User: Which surface of the target does the binder cover? The target is [ribosomal protein bS18]-alanine N-acetyltransferase from Bacillota: MTNDKENLTLRACSINNLSHLLRIENRCFDNPWTINMLVSEILNQDTHFLCLCKDDEMVGYISLWLVLDNANINNLAIDKPFQNSGYGSYLLNKSIEALKTKNIKEVTLEVRQSNEAALKLYKANGFDIIGVRKDYYIKPTEHAYIMSKRI
The starting minibinder is: MEKEERRKLIKEFARVLISAAPDAKKDGEKIKEFISELLSKLTEDPEINAAIRSLKRRAKRILNGFPPREPAAQ

This is the structural model for those sequences.
């Protein structure tokens, strides 16, 4: 129980991960990225797309768009069996650790104002609300908080 | 234009592209104009040029219908 984070690997996502990525997308999102979108993300040289696995099982993934010294989180998912177990914080912290070697100074993201679980996750990991994007999300329409962490 | 001013402009453009993602069909011509403007700002600075090309690739991604995503993480 205290060793749930043992045997974790965080690596660049590849085509070999595609079936697991698509499964998690379909389980976690009402409007999942398509297979072509996932392939595009894997091949995008401006994107840091990282897959977290426990042994041979995919736990989740994060995609960050890097521009100069800024990173924006495009996507972050933890598969449902691994949710509420600290893996979100682990993945977030480890991916940010990797960004320090890339001269990144700030990480930003958008999140629905009603997404209390994600807000709690980000606040616990040093992100602060810095603004609002009106009507950023659809189905349903909802504002986004803009959150930022300096690193 | 000074290097620091270009860097600030590129970051502002990135924020604009992030904001435009929800409504790419309505903003499509604006995004195409934005791509054209970005390409006109290429310099001899490899870092700045790479960033401008990254903005162009992001704009094309938006035109191709990538939806805005909130995290599904806990």
């Amino acid at each position: 129980m205290t060793n749930d984070k043992e045997n974790l690997t965080l690596r660049a996502c590849s085509i070999n991960n595609l079936s697991h990525l698509l499964r998690i997308e379909n389980r976690c999102f009402d409007n999942p990225w398509t297979i072509n979108m996932l392939v595009s993300e894997i091949l995008n040289q401006d994107t840091h797309f990282l897959c977290l696995c426990k042994d041979d099982e995919m736990v989740g993934y994060i995609s960050l768009w890097l521009v100069l010294d800024n990173a924006n989180i495009n996507n972050l998912a933890i598969d449902k069996p691994f949710q509420n177990s600290g893996y979100g914080s682990y993945l977030l912290n480890k991916s940010i650790e990797a960004l320090k070697t890339k001269n990144i100074k700030e990480v930003t993201l958008e999140v629905r104002q009603s997404n209390e679980a994600a807000l709690k996750l980000y606040k616990a990991n040093g992100f602060d609300i810095i603004g609002v994007r009106k009507d950023y999300y659809i189905k349903p329409t909802e504002h986004a908080y803009i959150m930022s962490k300096r690193i | 234009m000074e290097k620091e001013e270009r860097r600030k402009l590129i970051k502002e453009f990135a924020r604009v592209l992030i904001s435009a993602a929800p409504d790419a069909k309505k903003d499509g011509e604006k995004i195409k104009e934005f791509i054209s403007e970005l390409l006109s700002k290429l310099t001899e600075d490899p870092e700045i040029n790479a960033a401008i090309r990254s903005l162009k690739r992001r704009a094309k991604r938006i035109l191709n219908g990538f939806p805005p995503r909130e995290p599904a993480a806990q």

Model: The binder's first and third helices cover a largely hydrophobic patch around target W65 and L68, while its tail runs past target F29, W33 and Y137. All structures and outcomes here are computed, with each substitution judged from a modelled interface rather than measured. Substitutions belong to the binder, and the partners they contact belong to the target.

User: Do I18->Y, L55->W, R57->H and E70->D cost us any binding?

Model: Yes, predicted binding drops, and the candidate cannot be placed reliably. In the parent sequence, the best design so far, binder I18 and L55 flank target W65, while R57 and E70 form salt bridges with D46 and R112. Larger rings may crowd W65, and shorter side chains may miss those partners.

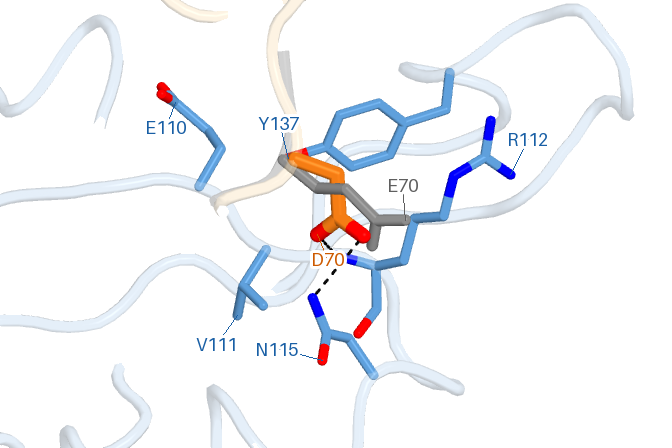
E70->D near target R112, N115 and Y137, with the old side chain gray, the new one orange and target residues blue. Dashes in these pictures mark polar contacts in a single prediction; the text follows the consensus of the predictions, so the two can differ.

User: Would K11->D, I18->V, R69->H and A73->Q make it bind any differently?

Model: Yes, far more weakly, by prediction. No dependable pose emerges, but binder K11 and R69 originally pair with target D69 and E25. Aspartate could repel the first, and histidine is a poor partner for the second.

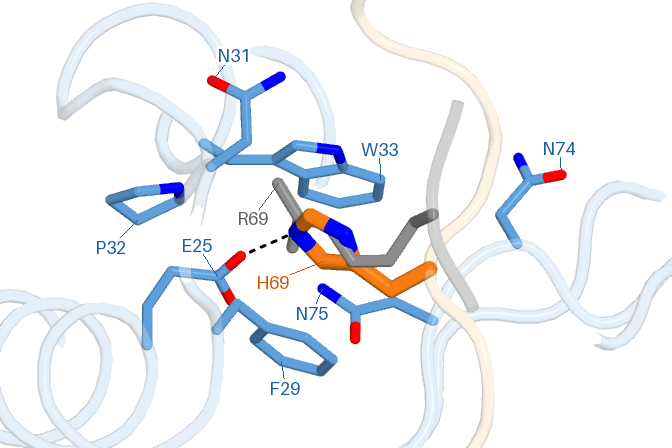
R69->H near target E25, F29 and W33.

User: Is it true that L55->N and E70->R leave binding unaffected?

Model: No, computed binding falls sharply, with no settled placement. Asparagine puts a polar group where leucine meets target W65, and arginine reverses the charge facing R112. Either could be responsible.

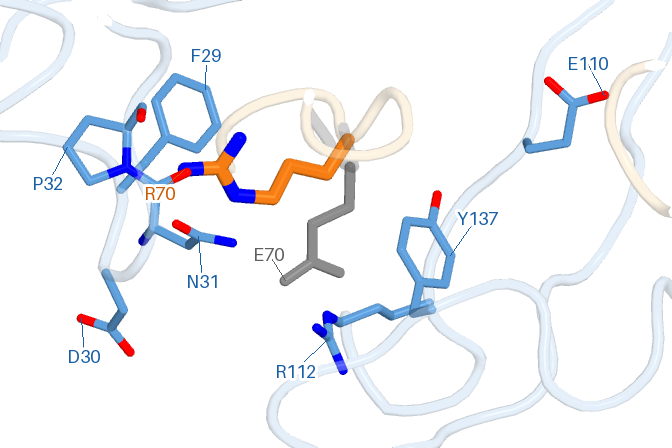
E70->R near target E110, R112 and Y137.

User: Do P22->H and R69->F compromise binding?

Model: Yes, severely in the prediction, and the pose is uncertain. Binder P22 normally rests against target Y136. Phenylalanine might suit the aromatics around binder R69, but cannot reproduce its salt bridge to E25 or hydrogen bond to the N31 backbone.

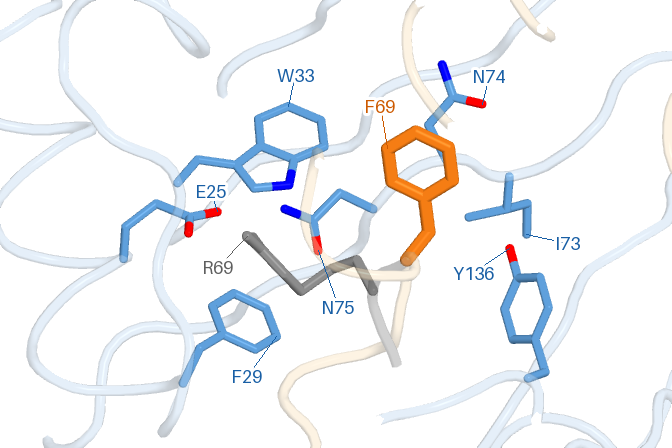
R69->F near target E25, F29 and W33.

User: Is the candidate with I10->V and R57->F worth pursuing?

Model: No, it is expected to bind worse and has no reliable pose. Valine may reach target L68 less well than isoleucine, and phenylalanine cannot pair with the charge of D46.

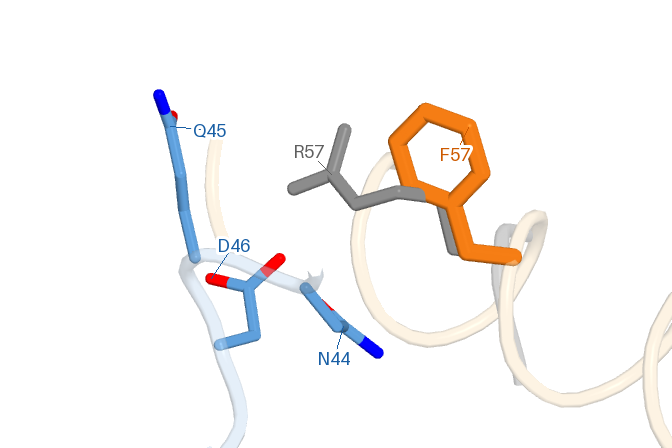
R57->F near target N44, Q45 and D46.

User: Do S54->A and P68->Y cost us anything?

Model: No, predicted binding rises, and this becomes the parent sequence. In the third helix, A54 gives up serine's hydrogen bonds to target D46 and W65 but still touches D46, and neighboring binder L55 gains V67. In the tail, Y68 meets N74, whereas proline met Y136. Better packing may outweigh the lost bonds, though neither substitution is tested alone.

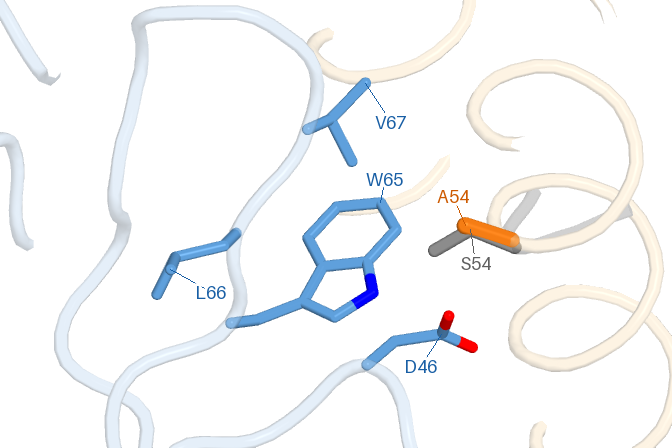
S54->A near target D46, W65 and V67.

User: Would A14->M and R69->K change binding?

Model: Yes, modelled binding strengthens, so both carry forward. Methionine in the first helix extends alanine's contact with target W65 to V67 and N70, plausibly filling out the hydrophobic patch. K69 lies against F29, P32 and W33 without arginine's bonds to E25 and N31, so those bonds appear dispensable here.

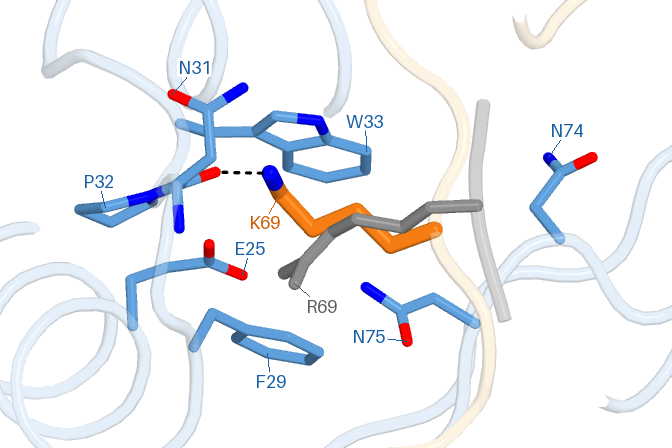
R69->K near target E25, F29, P32 and W33.

User: Is it true that P22->S and G28->L make no difference?

Model: No, predicted binding drops steeply. Proline only grazes target Y136 in this parent, while serine adds a hydrogen bond to its backbone, and binder position 28 has no stable partner either way. The contacts don't explain the loss; replacing proline and glycine may disturb the binder's own fold.

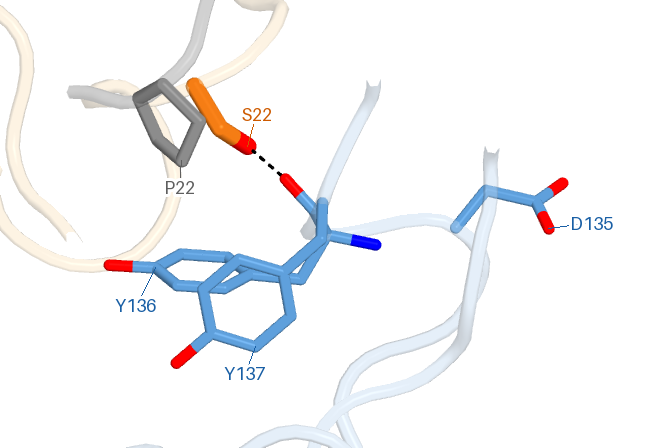
P22->S near target D135, Y136 and Y137.

User: Do M14->F, R57->K, K69->E and Q74->R compromise binding?

Model: Yes, the computed loss is large, and no trustworthy pose remains. A rigid ring may fit beside target W65 less readily than flexible methionine, and glutamate at binder position 69 brings negative charge near target E25.

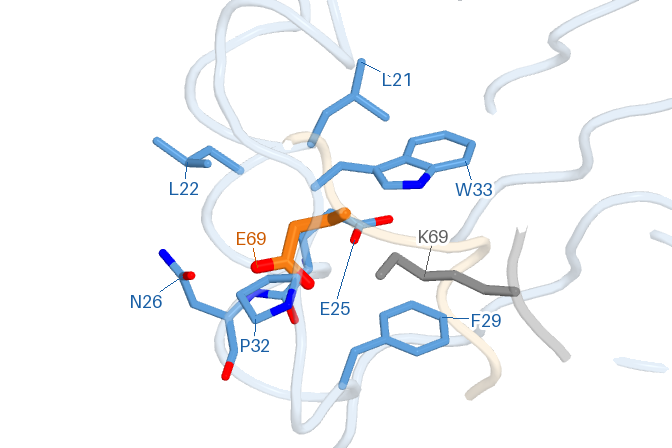
K69->E, laid onto the earlier design's pose, near target E25, F29 and W33.

User: Is the candidate with S19->D, P22->F, A51->I and K69->S worth pursuing?

Model: No, it is predicted to bind far worse, with its placement unresolved. Isoleucine could crowd target L68, which binder A51 already touches, and serine lacks lysine's long chain for lying along F29 and W33.

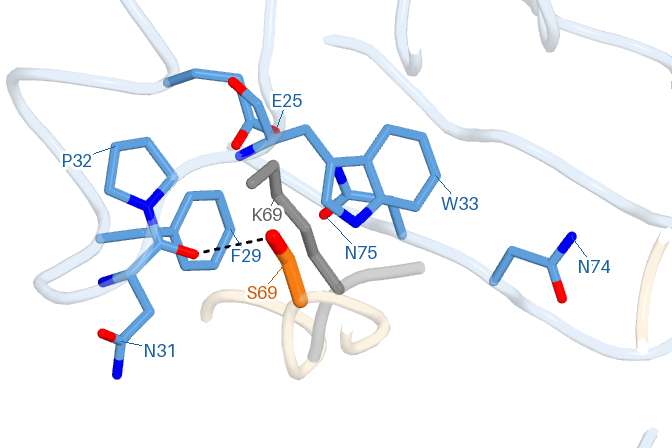
K69->S near target F29, P32 and W33.

User: Do A20->G, P22->G, R61->E and E70->Q cost us binding?

Model: Yes, predicted binding weakens. Binder E61 hydrogen-bonds to target S40 and N44, but puts a like charge beside E41, arginine's former partner. Q70 loses the R112 salt bridge and only brushes its neighbors. Neither glycine holds a target contact, and both may loosen the binder.

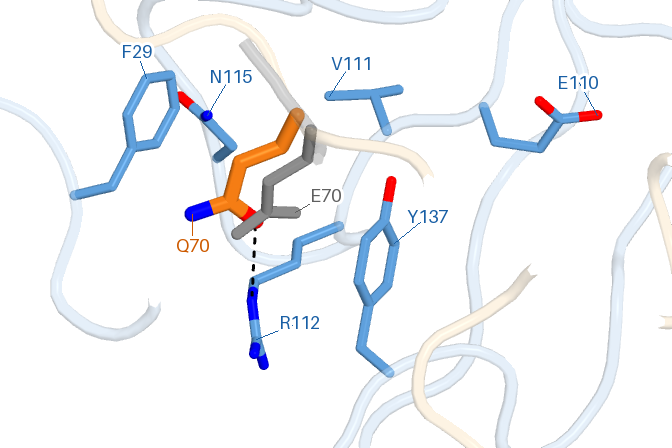
E70->Q near target E110, R112 and Y137.

User: Would K11->L, A50->K, R61->Q and E70->Q make it bind differently?

Model: Yes, more strongly in the model, making this the parent sequence. Binder L11 trades a salt bridge with target D69 for contact with V67 and L68, while K50 just skims D46. Neutral Q61 keeps the S40 hydrogen bond, and binder R58 takes over E41.

The tail also rearranges. Q70 leaves R112 to lie against F29 and W33, hydrogen-bonding to E25 and the N31 and N74 backbones, while binder K69 now pairs with E110. The previous candidate also has Q70, so its value seems to depend on the accompanying substitutions.

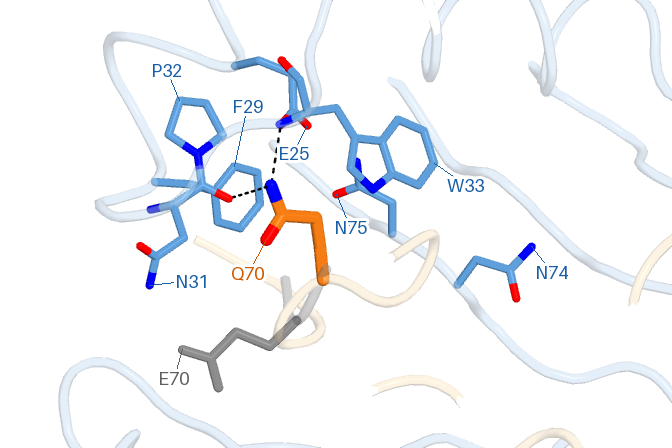
E70->Q near target E25, F29, N31, W33 and N74.

User: Is it true that K69->G and A73->M leave binding unaffected?

Model: No, it is expected to drop. Glycine loses lysine's salt bridge to target E110 and hydrogen bonds to N72 and I73. M73 loses alanine's backbone hydrogen bond with L76 and makes only glancing contacts. Both changes plausibly loosen the tail.

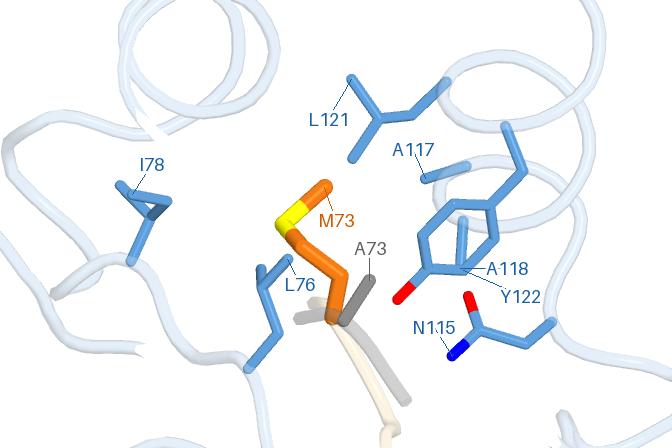
A73->M near target L76, I78 and Y122.

User: Do L55->F and F66->M compromise binding?

Model: Yes, heavily by prediction, leaving no credible pose. Leucine fits against target W65 and V67, where a ring may be too bulky. In the tail, methionine may cover M37 and S40 less well than flat phenylalanine.

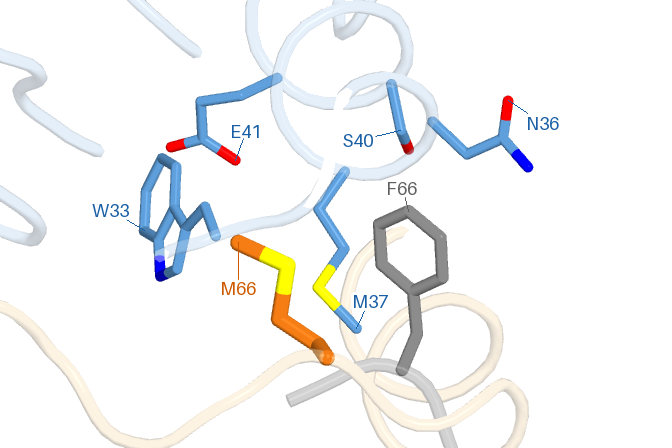
F66->M near target M37 and S40.

User: Is the candidate with M14->E, R15->M, Q70->S and P71->E worth pursuing?

Model: No, computed binding is far worse, and the pose is indeterminate. Glutamates replace nonpolar residues touching target W65 and V67 in one place and F29 and Y137 in another. Serine is probably too short for glutamine's hydrogen-bond network.

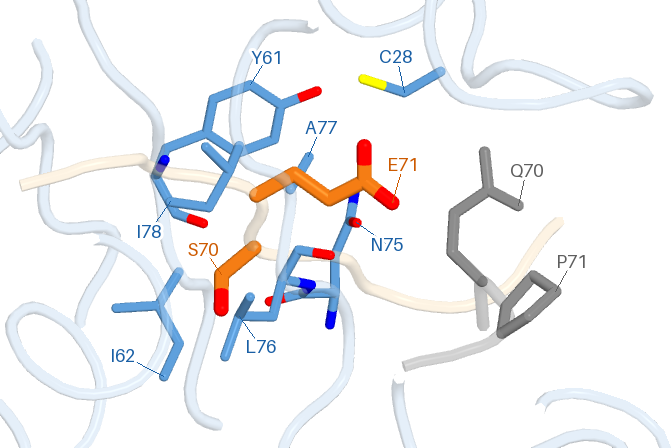
Q70->S and P71->E, laid onto the earlier design's pose, near target C28, N75, L76 and I78.

User: Do I48->L and P67->F cost us anything?

Model: No, predicted binding holds about level, and the parent sequence stays. Binder position 48 hardly reaches target L68 either way. F67 exchanges proline's M37 contact for W33, E41 and N74, while binder Y68 loses N74 and R58 loses T47, so gains and losses may cancel.

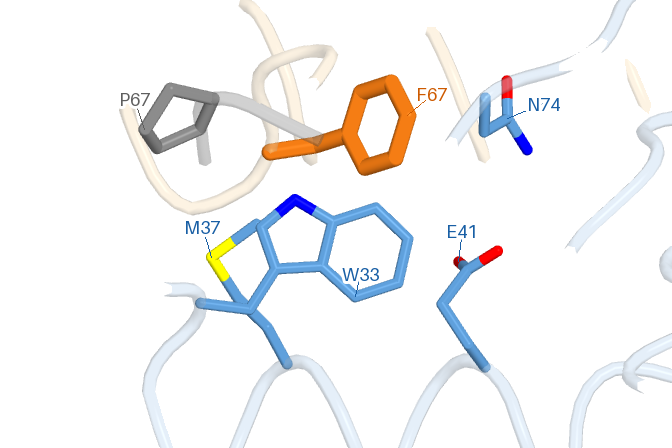
P67->F near target W33, M37, E41 and N74.

User: Would L11->V and L17->K change binding?

Model: Yes, modelled binding is much weaker, and the pose shifts. Valine loses target V67 and scarcely reaches L68. K17 sits by R133 and Y136 instead of W65, and binder I18 loses W65 too. A shorter side chain and a new charge probably undermine the first helix's hydrophobic face.

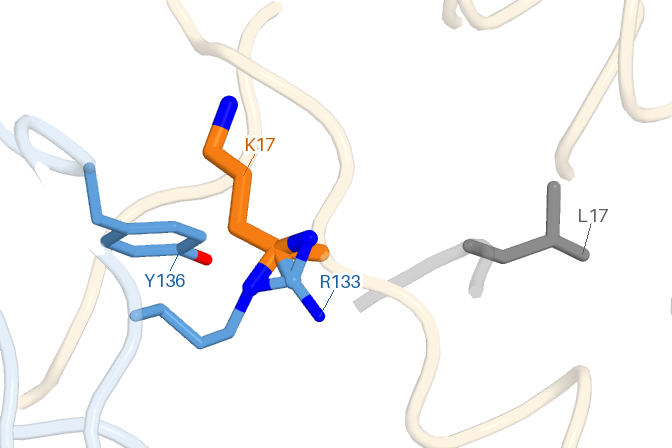
L17->K near target R133 and Y136, with the old binder laid onto the new pose.

User: Which design comes out best, and what does this target want?

Model: The best carries K11->L, A14->M, A50->K, S54->A, R61->Q, P68->Y, R69->K and E70->Q. It has a confidently modelled interface and is predicted to bind far better than the start: MEKEERRKLILEFMRVLISAAPDAKKDGEKIKEFISELLSKLTEDPEINKAIRALKRRAKQILNGFPYKQPAAQ

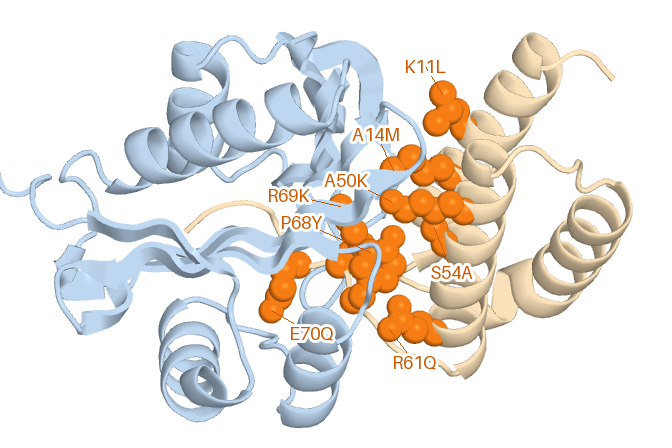
The whole final complex, with the target pale blue, the binder pale orange and side chains that differ from the start as orange spheres.

The predictions favor aliphatic side chains at binder positions 10, 11, 14, 17, 18 and 55 over target W65, V67 and L68, with small residues at 51 and 54. They favor arginines at binder 57 and 58 facing target D46 and E41, and a neutral hydrogen-bonding residue at 61 beside S40. In the tail, they favor aromatics at 66 and 68, lysine at 69 reaching target E110, glutamine at 70 by E25, F29 and W33, and alanines at 72 and 73 whose backbones bond to the target's strands.

Since substitutions come in groups, individual effects remain inferences. The predictions argue against charges or bulky rings on the helices' hydrophobic face, acids near target E25 or E41, shortening binder K69, and replacing binder P22.